Biochemist: The target is a diguanylate cyclase from Campylobacter concisus: MEEKEMAKNILNHDPLTGLLNRASMQQILNQKELYENRDFAIVMCDIDNFKKINDTYGHSAGDAVLKSLSGIFKSTFRDEDRVARFGGEEFLAVVTGIKKDAAVNVVERVRETLNKNIVEFENIKINATMTFGVVAHDGTGEFSLEKMIKQADELLYVGKRNGKNIVMSADYDPKG

The starting nanobody, numbered sequentially along its chain: EVQLVESGGGLVQAGGSLRLSCVASGIRLRYHVTAWYRQPPGNERDWVATIYNRITAYADSVKGRFTVSRDNAKNTLYLQMNSLEPEDTATYYCWDYRNDIWGQGTLVTVSS

In silico complex, binder last:
Amino acid sequence: MEEKEMAKNILNHDPLTGLLNRASMQQILNQKELYENRDFAIVMCDIDNFKKINDTYGHSAGDAVLKSLSGIFKSTFRDEDRVARFGGEEFLAVVTGIKKDAAVNVVERVRETLNKNIVEFENIKINATMTFGVVAHDGTGEFSLEKMIKQADELLYVGKRNGKNIVMSADYDPKG
Amino acid sequence: EVQLVESGGGLVQAGGSLRLSCVASGIRLRYHVTAWYRQPPGNERDWVATIYNRITAYADSVKGRFTVSRDNAKNTLYLQMNSLEPEDTATYYCWDYRNDIWGQGTLVTVSS
């Protein structure tokens, strides 16, 4: 009987969105052997103007946005991809077996789907957008998942300053 | 031990130009997200421009008048300010995102 499997799912997933939680994603990231000699990308994602959404419409509206976004993540990322709620409005995805341009195409589909999505909550209509930072690597040589996440976070910041609602991407820079 | 040092501020007439410099030590600007902010007298710091690699972004109030650039050999960030207006009067700071380090600032005063 696998009541233990149900308990593990509760421990490994964010209760609001059903995505992986931060701790589970960190364990996946710590398994460096999954990435050695493989194409992969780290994707940092952040909801644009989420504080304003919460301040204007209340936290329940913000929760509805998070739920709607997680549905788009689940329907757009592949089964082998890993997606987590990494912070309150922050998400991290790991995509394997694909190069930078393909990872960007996946993320662009998420972004475009969000642009068309209207979150309806108690007669309120909300159109939320998201900004993304994508860092790709082929798993060769010395690399650090921590540095890749940092570089993805830096790209995300630049995207937010460059108008938001954008995908920024780069190859991993071991010097950076 | 990361340091950012701004220079090039001063008094300039409206319509004039000025170039600010920010010399960095302890980091290689080539690999960092860096930015210019400004603090008008009696106000909060406002974002002006950001540069990362060759990607730049500007606040709406300065687009077309200001240009951020970087000289990797000199490890120096620049802000070229053209068509200056009295509203551009502020202390200008450079900032490094990764380390959350600010320079000491350089004062720009634009007179009518």
């Amino acid at each position: 009987m696998e009541e233990k499997e149900m308990a593990k799912n509760i421990l490994n997933h964010d209760p609001l969105t059903g995505l992986l939680n931060r701790a589970s994603m960190q364990q996946i990231l710590n398994q460096k052997e999954l990435y050695e000699n493989r194409d992969f990308a780290i994707v940092m994602c952040d909801i644009d103007n989420f504080k304003k959404i919460n301040d204007t419409y209340g936290h329940s509206a913000g929760d509805a946005v998070l739920k709607s976004l997680s549905g788009i993540f689940k329907s757009t990322f592949r089964d082998e991809d890993r997606v987590a709620r990494f912070g309150g409005e922050e998400f991290l995805a790991v995509v394997t077996g694909i190069k930078k341009d393909a990872a960007v195409n996946v993320v662009e589909r998420v972004r475009e789907t969000l642009n068309k999505n209207i979150v309806e909550f108690e007669n309120i209509k909300i159109n939320a957008t998201m900004t993304f930072g994508v860092v790709a690597h082929d798993g060769t040589g010395e690399f650090s998942l921590e540095k890749m996440i940092k570089q993805a976070d830096e790209l995300l910041y630049v995207g937010k300053r460059n108008g938001k609602n954008i995908v920024m991407s780069a190859d991993y820079d071991p010097k950076g | 031990e990361v340091q950012l040092v701004e220079s090039g501020g001063g008094l300039v007439q409206a319509g004039g130009s000025l170039r600010l410099s920010c010399v960095a030590s302890g980091i290689r600007l080539r690999y960092h997200v860096t930015a210019w902010y400004r603090q008008p007298p009696g106000n909060e710091r406002d974002w002006v421009a950001t540069i990362y690699n060759r990607i730049t972004a500007y606040a709406d109030s300065v687009k077309g008048r200001f240009t951020v650039s970087r000289d990797n050999a000199k490890n120096t960030l620049y802000l070229q300010m053209n068509s200056l207006e009295p509203e551009d009067t502020a202390t200008y700071y450079c900032w490094d995102y990764r380390n959350d380090i600010w320079g000491q600032g350089t004062l720009v005063t634009v007179s009518s």

Structural biologist: All structures and binding changes here come from a computer's assessment of each variant's interface, not from measurement.

Biochemist: What does Leu29→Ile/Ala57→Glu do to the nanobody?

Structural biologist: It underperforms the starting design by a wide margin in silico, and no reliable complex is predicted. Originally, Leu29 in CDR1 has no consistent target contact, while Ala57 in CDR2 rests against the target's Arg161 and Asn162. Glutamate might seem a natural partner for that arginine, but a longer, charged side chain may not fit there. Isoleucine could also disturb CDR1, so neither substitution can be blamed alone.

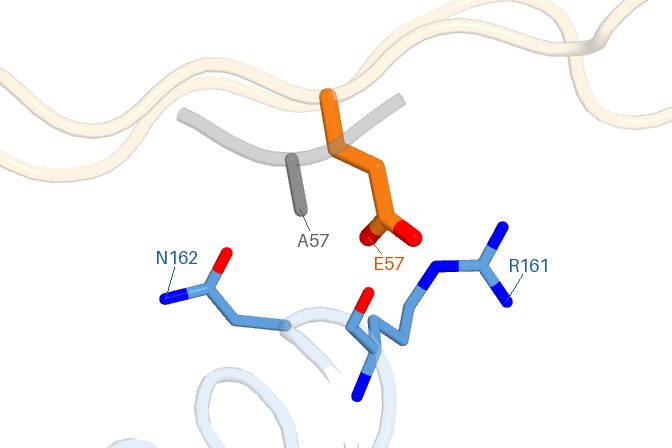
Ala57→Glu beside the target's Arg161 and Asn162, with the old side chain in gray, the new one in orange and target residues in blue. Throughout, dashed lines are the polar contacts of just the one model drawn; the discussion ignores those that don't recur across predictions.

Biochemist: And Arg98→Tyr, in CDR3?

Structural biologist: This variant falls far behind in silico. The incumbent, still the starting design, uses Arg98 to form a salt bridge with the target's Glu154 and a hydrogen bond to the backbone of its Gly176. With tyrosine, the model cannot place the nanobody with any certainty. A neutral ring cannot replace the charge pair, which suggests that this pairing anchors the loop.

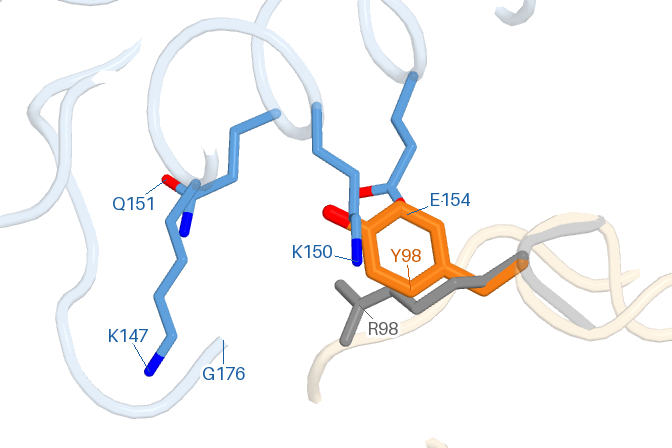
Arg98→Tyr, laid onto the earlier design's pose, with the target's Lys147, Lys150, Gln151, Glu154 and Gly176.

Biochemist: How does Ala57→Val fare?

Structural biologist: It ties with the incumbent in silico and is not kept. Valine lies against the target's Arg161 and Asn162 as alanine does, although the nanobody's Ile55 loses touch with the target's Val158. The site apparently accepts a little more nonpolar bulk without rewarding it.

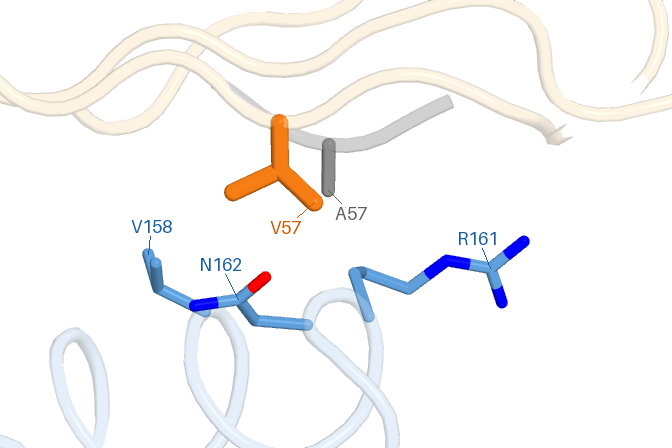
Ala57→Val with the target's Val158, Arg161 and Asn162.

Biochemist: What about Asn99→Glu?

Structural biologist: Predicted binding is essentially unchanged, so Asn99 stays. Neither side chain at this CDR3 position engages the target consistently, and the added charge probably has little to interact with.

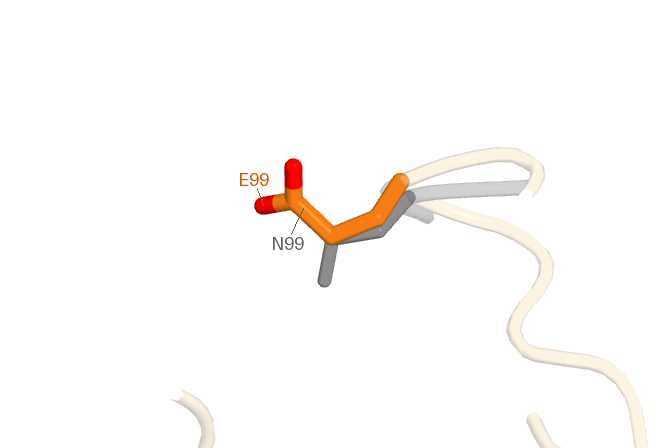
Asn99→Glu, with no target residue close enough to draw.

Biochemist: Suppose we take Ile55→Val/Tyr97→Ser.

Structural biologist: The pair underperforms badly in silico, leaving no dependable binding pose. In the incumbent, Ile55 in CDR2 sits against the target's Val158 and Met168. Tyr97 in CDR3 hydrogen-bonds to the target's Asp153 and lies against that residue, Glu154 and Tyr157. Both substitutions shorten a contacting side chain, so lost reach is a plausible cause, though their shares cannot be separated.

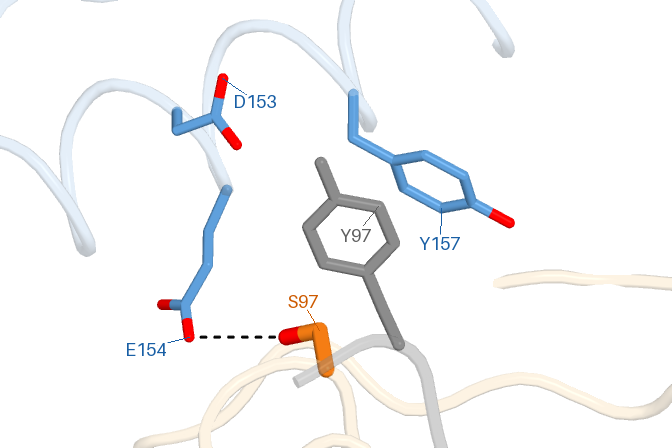
Tyr97→Ser with the target's Asp153, Glu154 and Tyr157.

Biochemist: What happens with Trp95→Gly?

Structural biologist: Again the variant heavily underperforms in silico. Trp95 in CDR3 normally presses against the target's Tyr157, and with glycine no convincing complex emerges. Removing the indole eliminates a broad aromatic surface, and glycine's flexibility may also loosen the base of the loop.

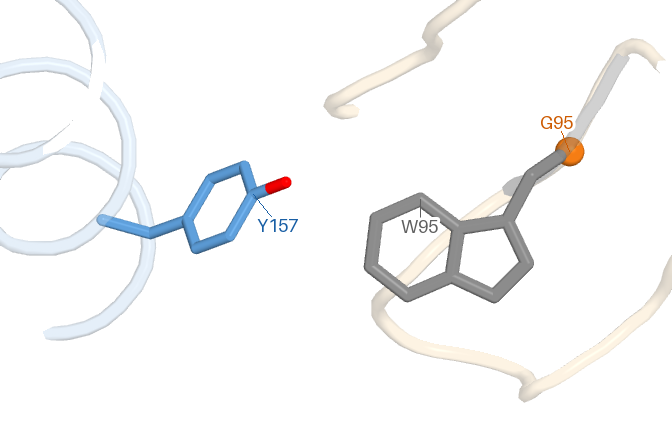
Trp95→Gly, laid onto the earlier design's pose, with the target's Tyr157.

Biochemist: And Arg54→Asp/Tyr97→Arg?

Structural biologist: This one outperforms the starting design in silico and becomes the incumbent. Arg97 forms a salt bridge with the target's Asp153, where tyrosine offered a hydrogen bond. It keeps the contact with the target's Tyr157, though not with Glu154. Elsewhere, the nanobody's Tyr52 gains contact with the target's Glu154, and its Val33 loses the target's Val158.

Position 54 in CDR2 has no lasting target contact with either side chain. The new charge pair is an appealing explanation, but the substitutions arrive together, so Asp54 may contribute too.

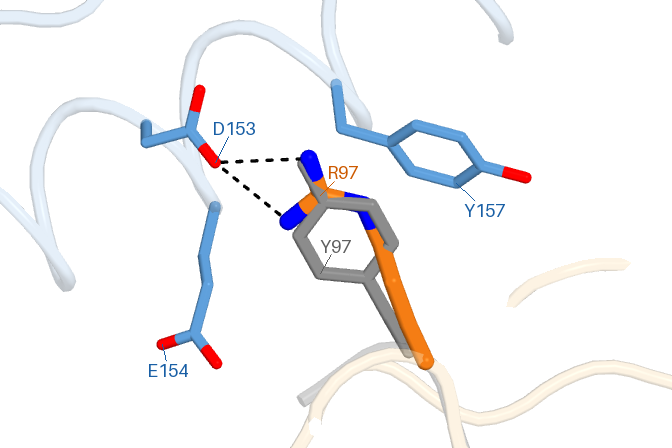
Tyr97→Arg with the target's Asp153, Glu154 and Tyr157.

Biochemist: What does Arg28→Ile do on that background?

Structural biologist: It outperforms the incumbent in silico and is carried forward. Neither arginine nor isoleucine at this CDR1 position holds a contact with the target, so the contacts leave the gain unexplained.

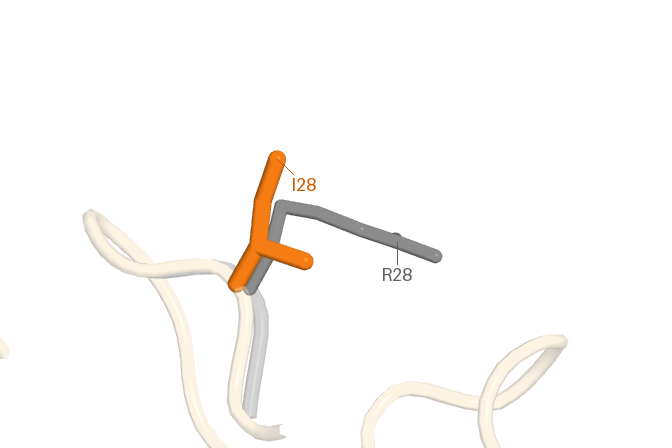
Arg28→Ile, with no target residue near enough to show.

Biochemist: How about Asn53→Arg?

Structural biologist: In silico it outperforms the incumbent, so Arg53 joins Ile28, Asp54 and Arg97. Asparagine at this CDR2 position has no regular partner on the target. Arginine hydrogen-bonds to the target's Gln151 and to the backbone of its Asp171, while a contact between the nanobody's Arg98 and the target's Lys150 disappears. Arginine's length and multiple donor groups probably let it bridge a helix and a strand beyond asparagine's reach.

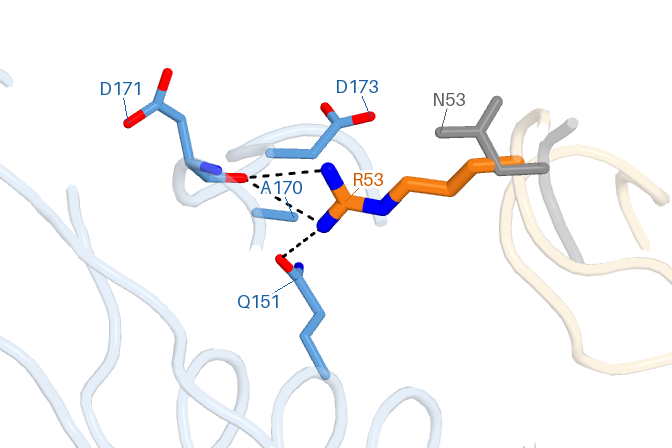
Asn53→Arg with the target's Gln151, Ala170, Asp171 and Asp173.

Biochemist: What is the effect of Tyr31→Asp?

Structural biologist: The variant underperforms in silico and is dropped. Tyr31 in CDR1 lies against Lys175 and Gly176 at the end of the target chain, whereas aspartate touches only Gly176. It forms no salt bridge with the lysine, and its negative charge may be unwelcome near the target's Asp173.

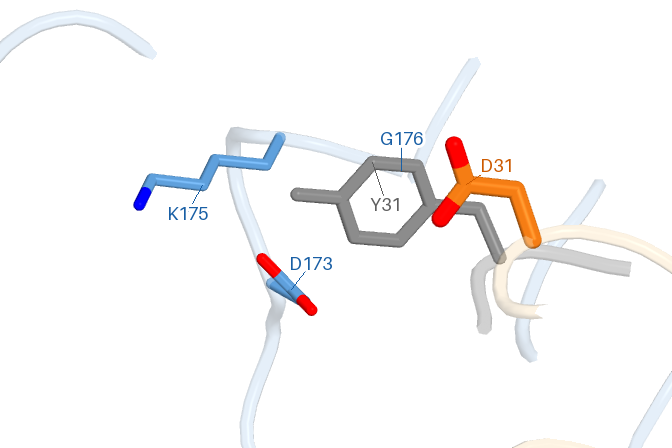
Tyr31→Asp with the target's Asp173, Lys175 and Gly176.

Biochemist: And Ile55→Ser?

Structural biologist: It underperforms by a long way in silico. Isoleucine nestles against the target's Val158 and Met168, but serine only grazes them. A small polar side chain presumably leaves this hydrophobic patch poorly covered. Because the substitution comes alone, it shows directly that the prediction depends on position 55.

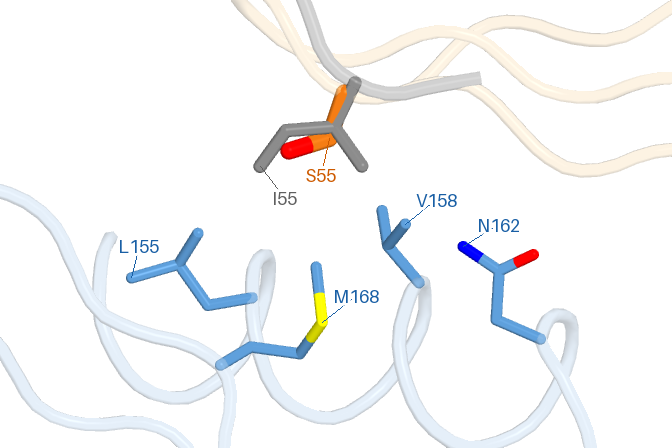
Ile55→Ser with the target's Leu155, Val158, Asn162 and Met168.

Biochemist: What does Tyr31→Ser give?

Structural biologist: A draw in silico, so the incumbent stands. Serine keeps the contact with the target's Gly176 and trades tyrosine's packing against the target's Lys175 for a hydrogen bond to that residue's backbone. The ring thus seems dispensable, and small size alone is unlikely to explain the result with aspartate.

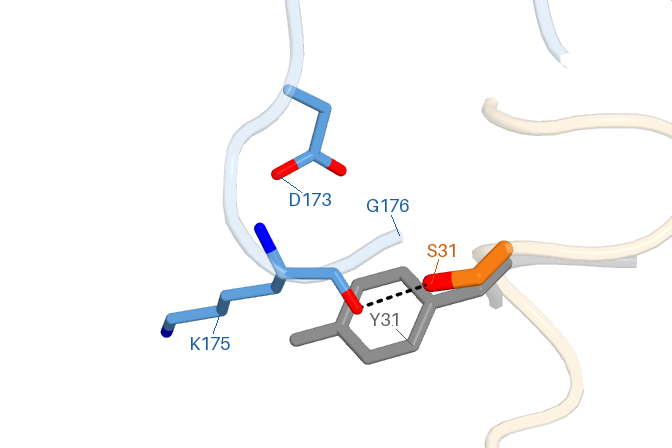
Tyr31→Ser with the target's Asp173, Lys175 and Gly176.

Biochemist: How does Tyr52→Trp/Arg97→Trp compare?

Structural biologist: It underperforms the incumbent severely in silico. In CDR2, Trp52 retains tyrosine's contacts with the target's Glu154, Leu155 and Val158, adds a hydrogen bond to Glu154 and reaches Ala170. Trp97 lies against the target's Asp153, Glu154 and Tyr157 but gives up the salt bridge to Asp153. The nanobody's Arg30 also loses its salt bridge with the target's Asp173.

The extra packing may fail to repay those lost charge pairs, or two bulky rings may strain the fit. Neither tryptophan is tested alone.

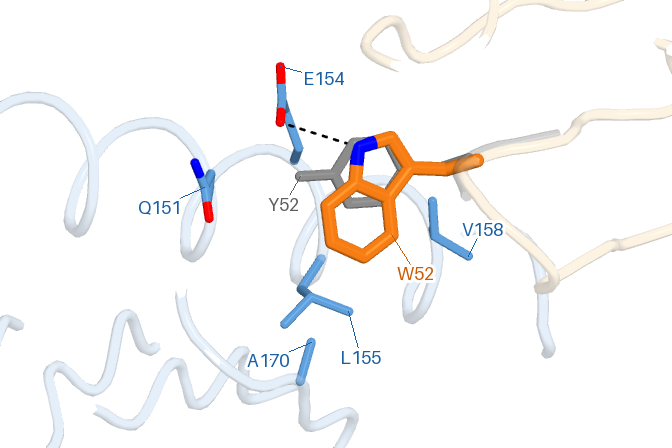
Tyr52→Trp with the target's Gln151, Glu154, Leu155, Val158 and Ala170.

Biochemist: And Ile55→Val/Arg97→Lys?

Structural biologist: This pair also underperforms sharply in silico. Val55 still touches the target's Val158 and Met168, and Lys97 still pairs with the target's Asp153 and rests on its Tyr157, so the contacts do not account for the drop. Valine may fill the patch less well, or lysine may lack the benefit of arginine's flat guanidinium group. Both variants containing Val55 do poorly, but both also change position 97.

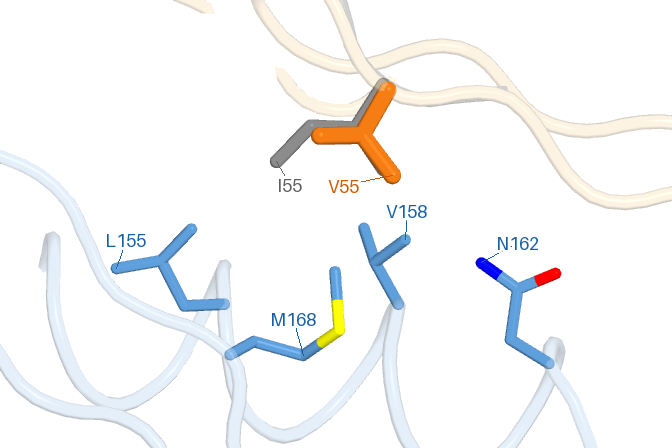
Ile55→Val with the target's Leu155, Val158, Asn162 and Met168.

Biochemist: What about Tyr31→Asn?

Structural biologist: It matches the incumbent in silico, and tyrosine remains. Like serine, asparagine touches the target's Gly176 and replaces the packing on its Lys175 with a hydrogen bond to the backbone. Aspartate is nearly the same shape yet fares worse, which points to its charge or its inability to donate a hydrogen bond.

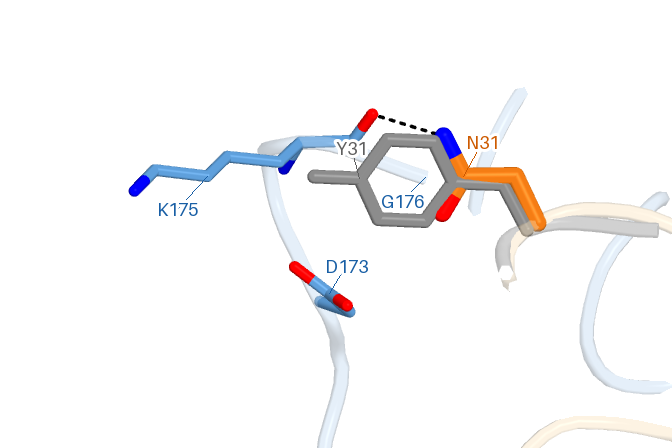
Tyr31→Asn with the target's Asp173, Lys175 and Gly176.

Biochemist: Which design comes out best overall?

Structural biologist: The one carrying Arg28→Ile/Asn53→Arg/Arg54→Asp/Tyr97→Arg. It far outperforms the starting design in silico, with a confidently predicted interface. Its sequence is: EVQLVESGGGLVQAGGSLRLSCVASGIILRYHVTAWYRQPPGNERDWVATIYRDITAYADSVKGRFTVSRDNAKNTLYLQMNSLEPEDTATYYCWDRRNDIWGQGTLVTVSS

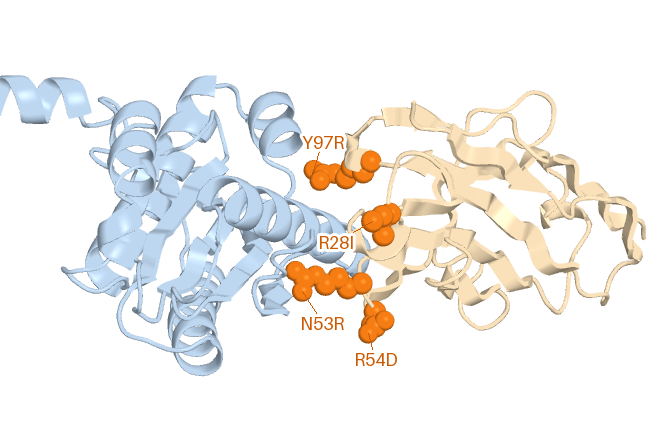
The whole final complex, with the target in pale blue, the nanobody in pale orange and the side chains that differ from the start as orange spheres.

Biochemist: So what does this target want from a binder?

Structural biologist: The predictions favor hydrophobic cover for its helical surface, with arginines meeting the neighboring polar groups. The binder's Trp95 supplies a large aromatic face for the target's Tyr157, and its Ile55 a sizeable nonpolar side chain for the target's Val158 and Met168. The binder's Arg98 and Arg97 pair with the target's Glu154 and Asp153, although Arg97's benefit is seen only together with Asp54. The binder's Arg53 provides a long hydrogen-bond donor for the target's Gln151 and Asp171 backbone.

Around these, the binder's Tyr52 and Val33 add packing, its Arg30 pairs with the target's Asp173, and its framework residues Tyr37 and Trp47 hold the target's Arg161, though none is varied alone. Binder position 57 accepts alanine or valine, position 31 accepts tyrosine or a small neutral hydrogen-bond donor, and position 28 prefers isoleucine to arginine for reasons the contacts do not reveal.

The predictions argue against stripping the side chain from binder position 95, making 55 small and polar, replacing the charge at 98 with tyrosine, or putting aspartate at 31. They also urge caution with paired changes at 55 and 97 or at 52 and 97, since keeping or adding contacts does not guarantee that predicted binding holds up.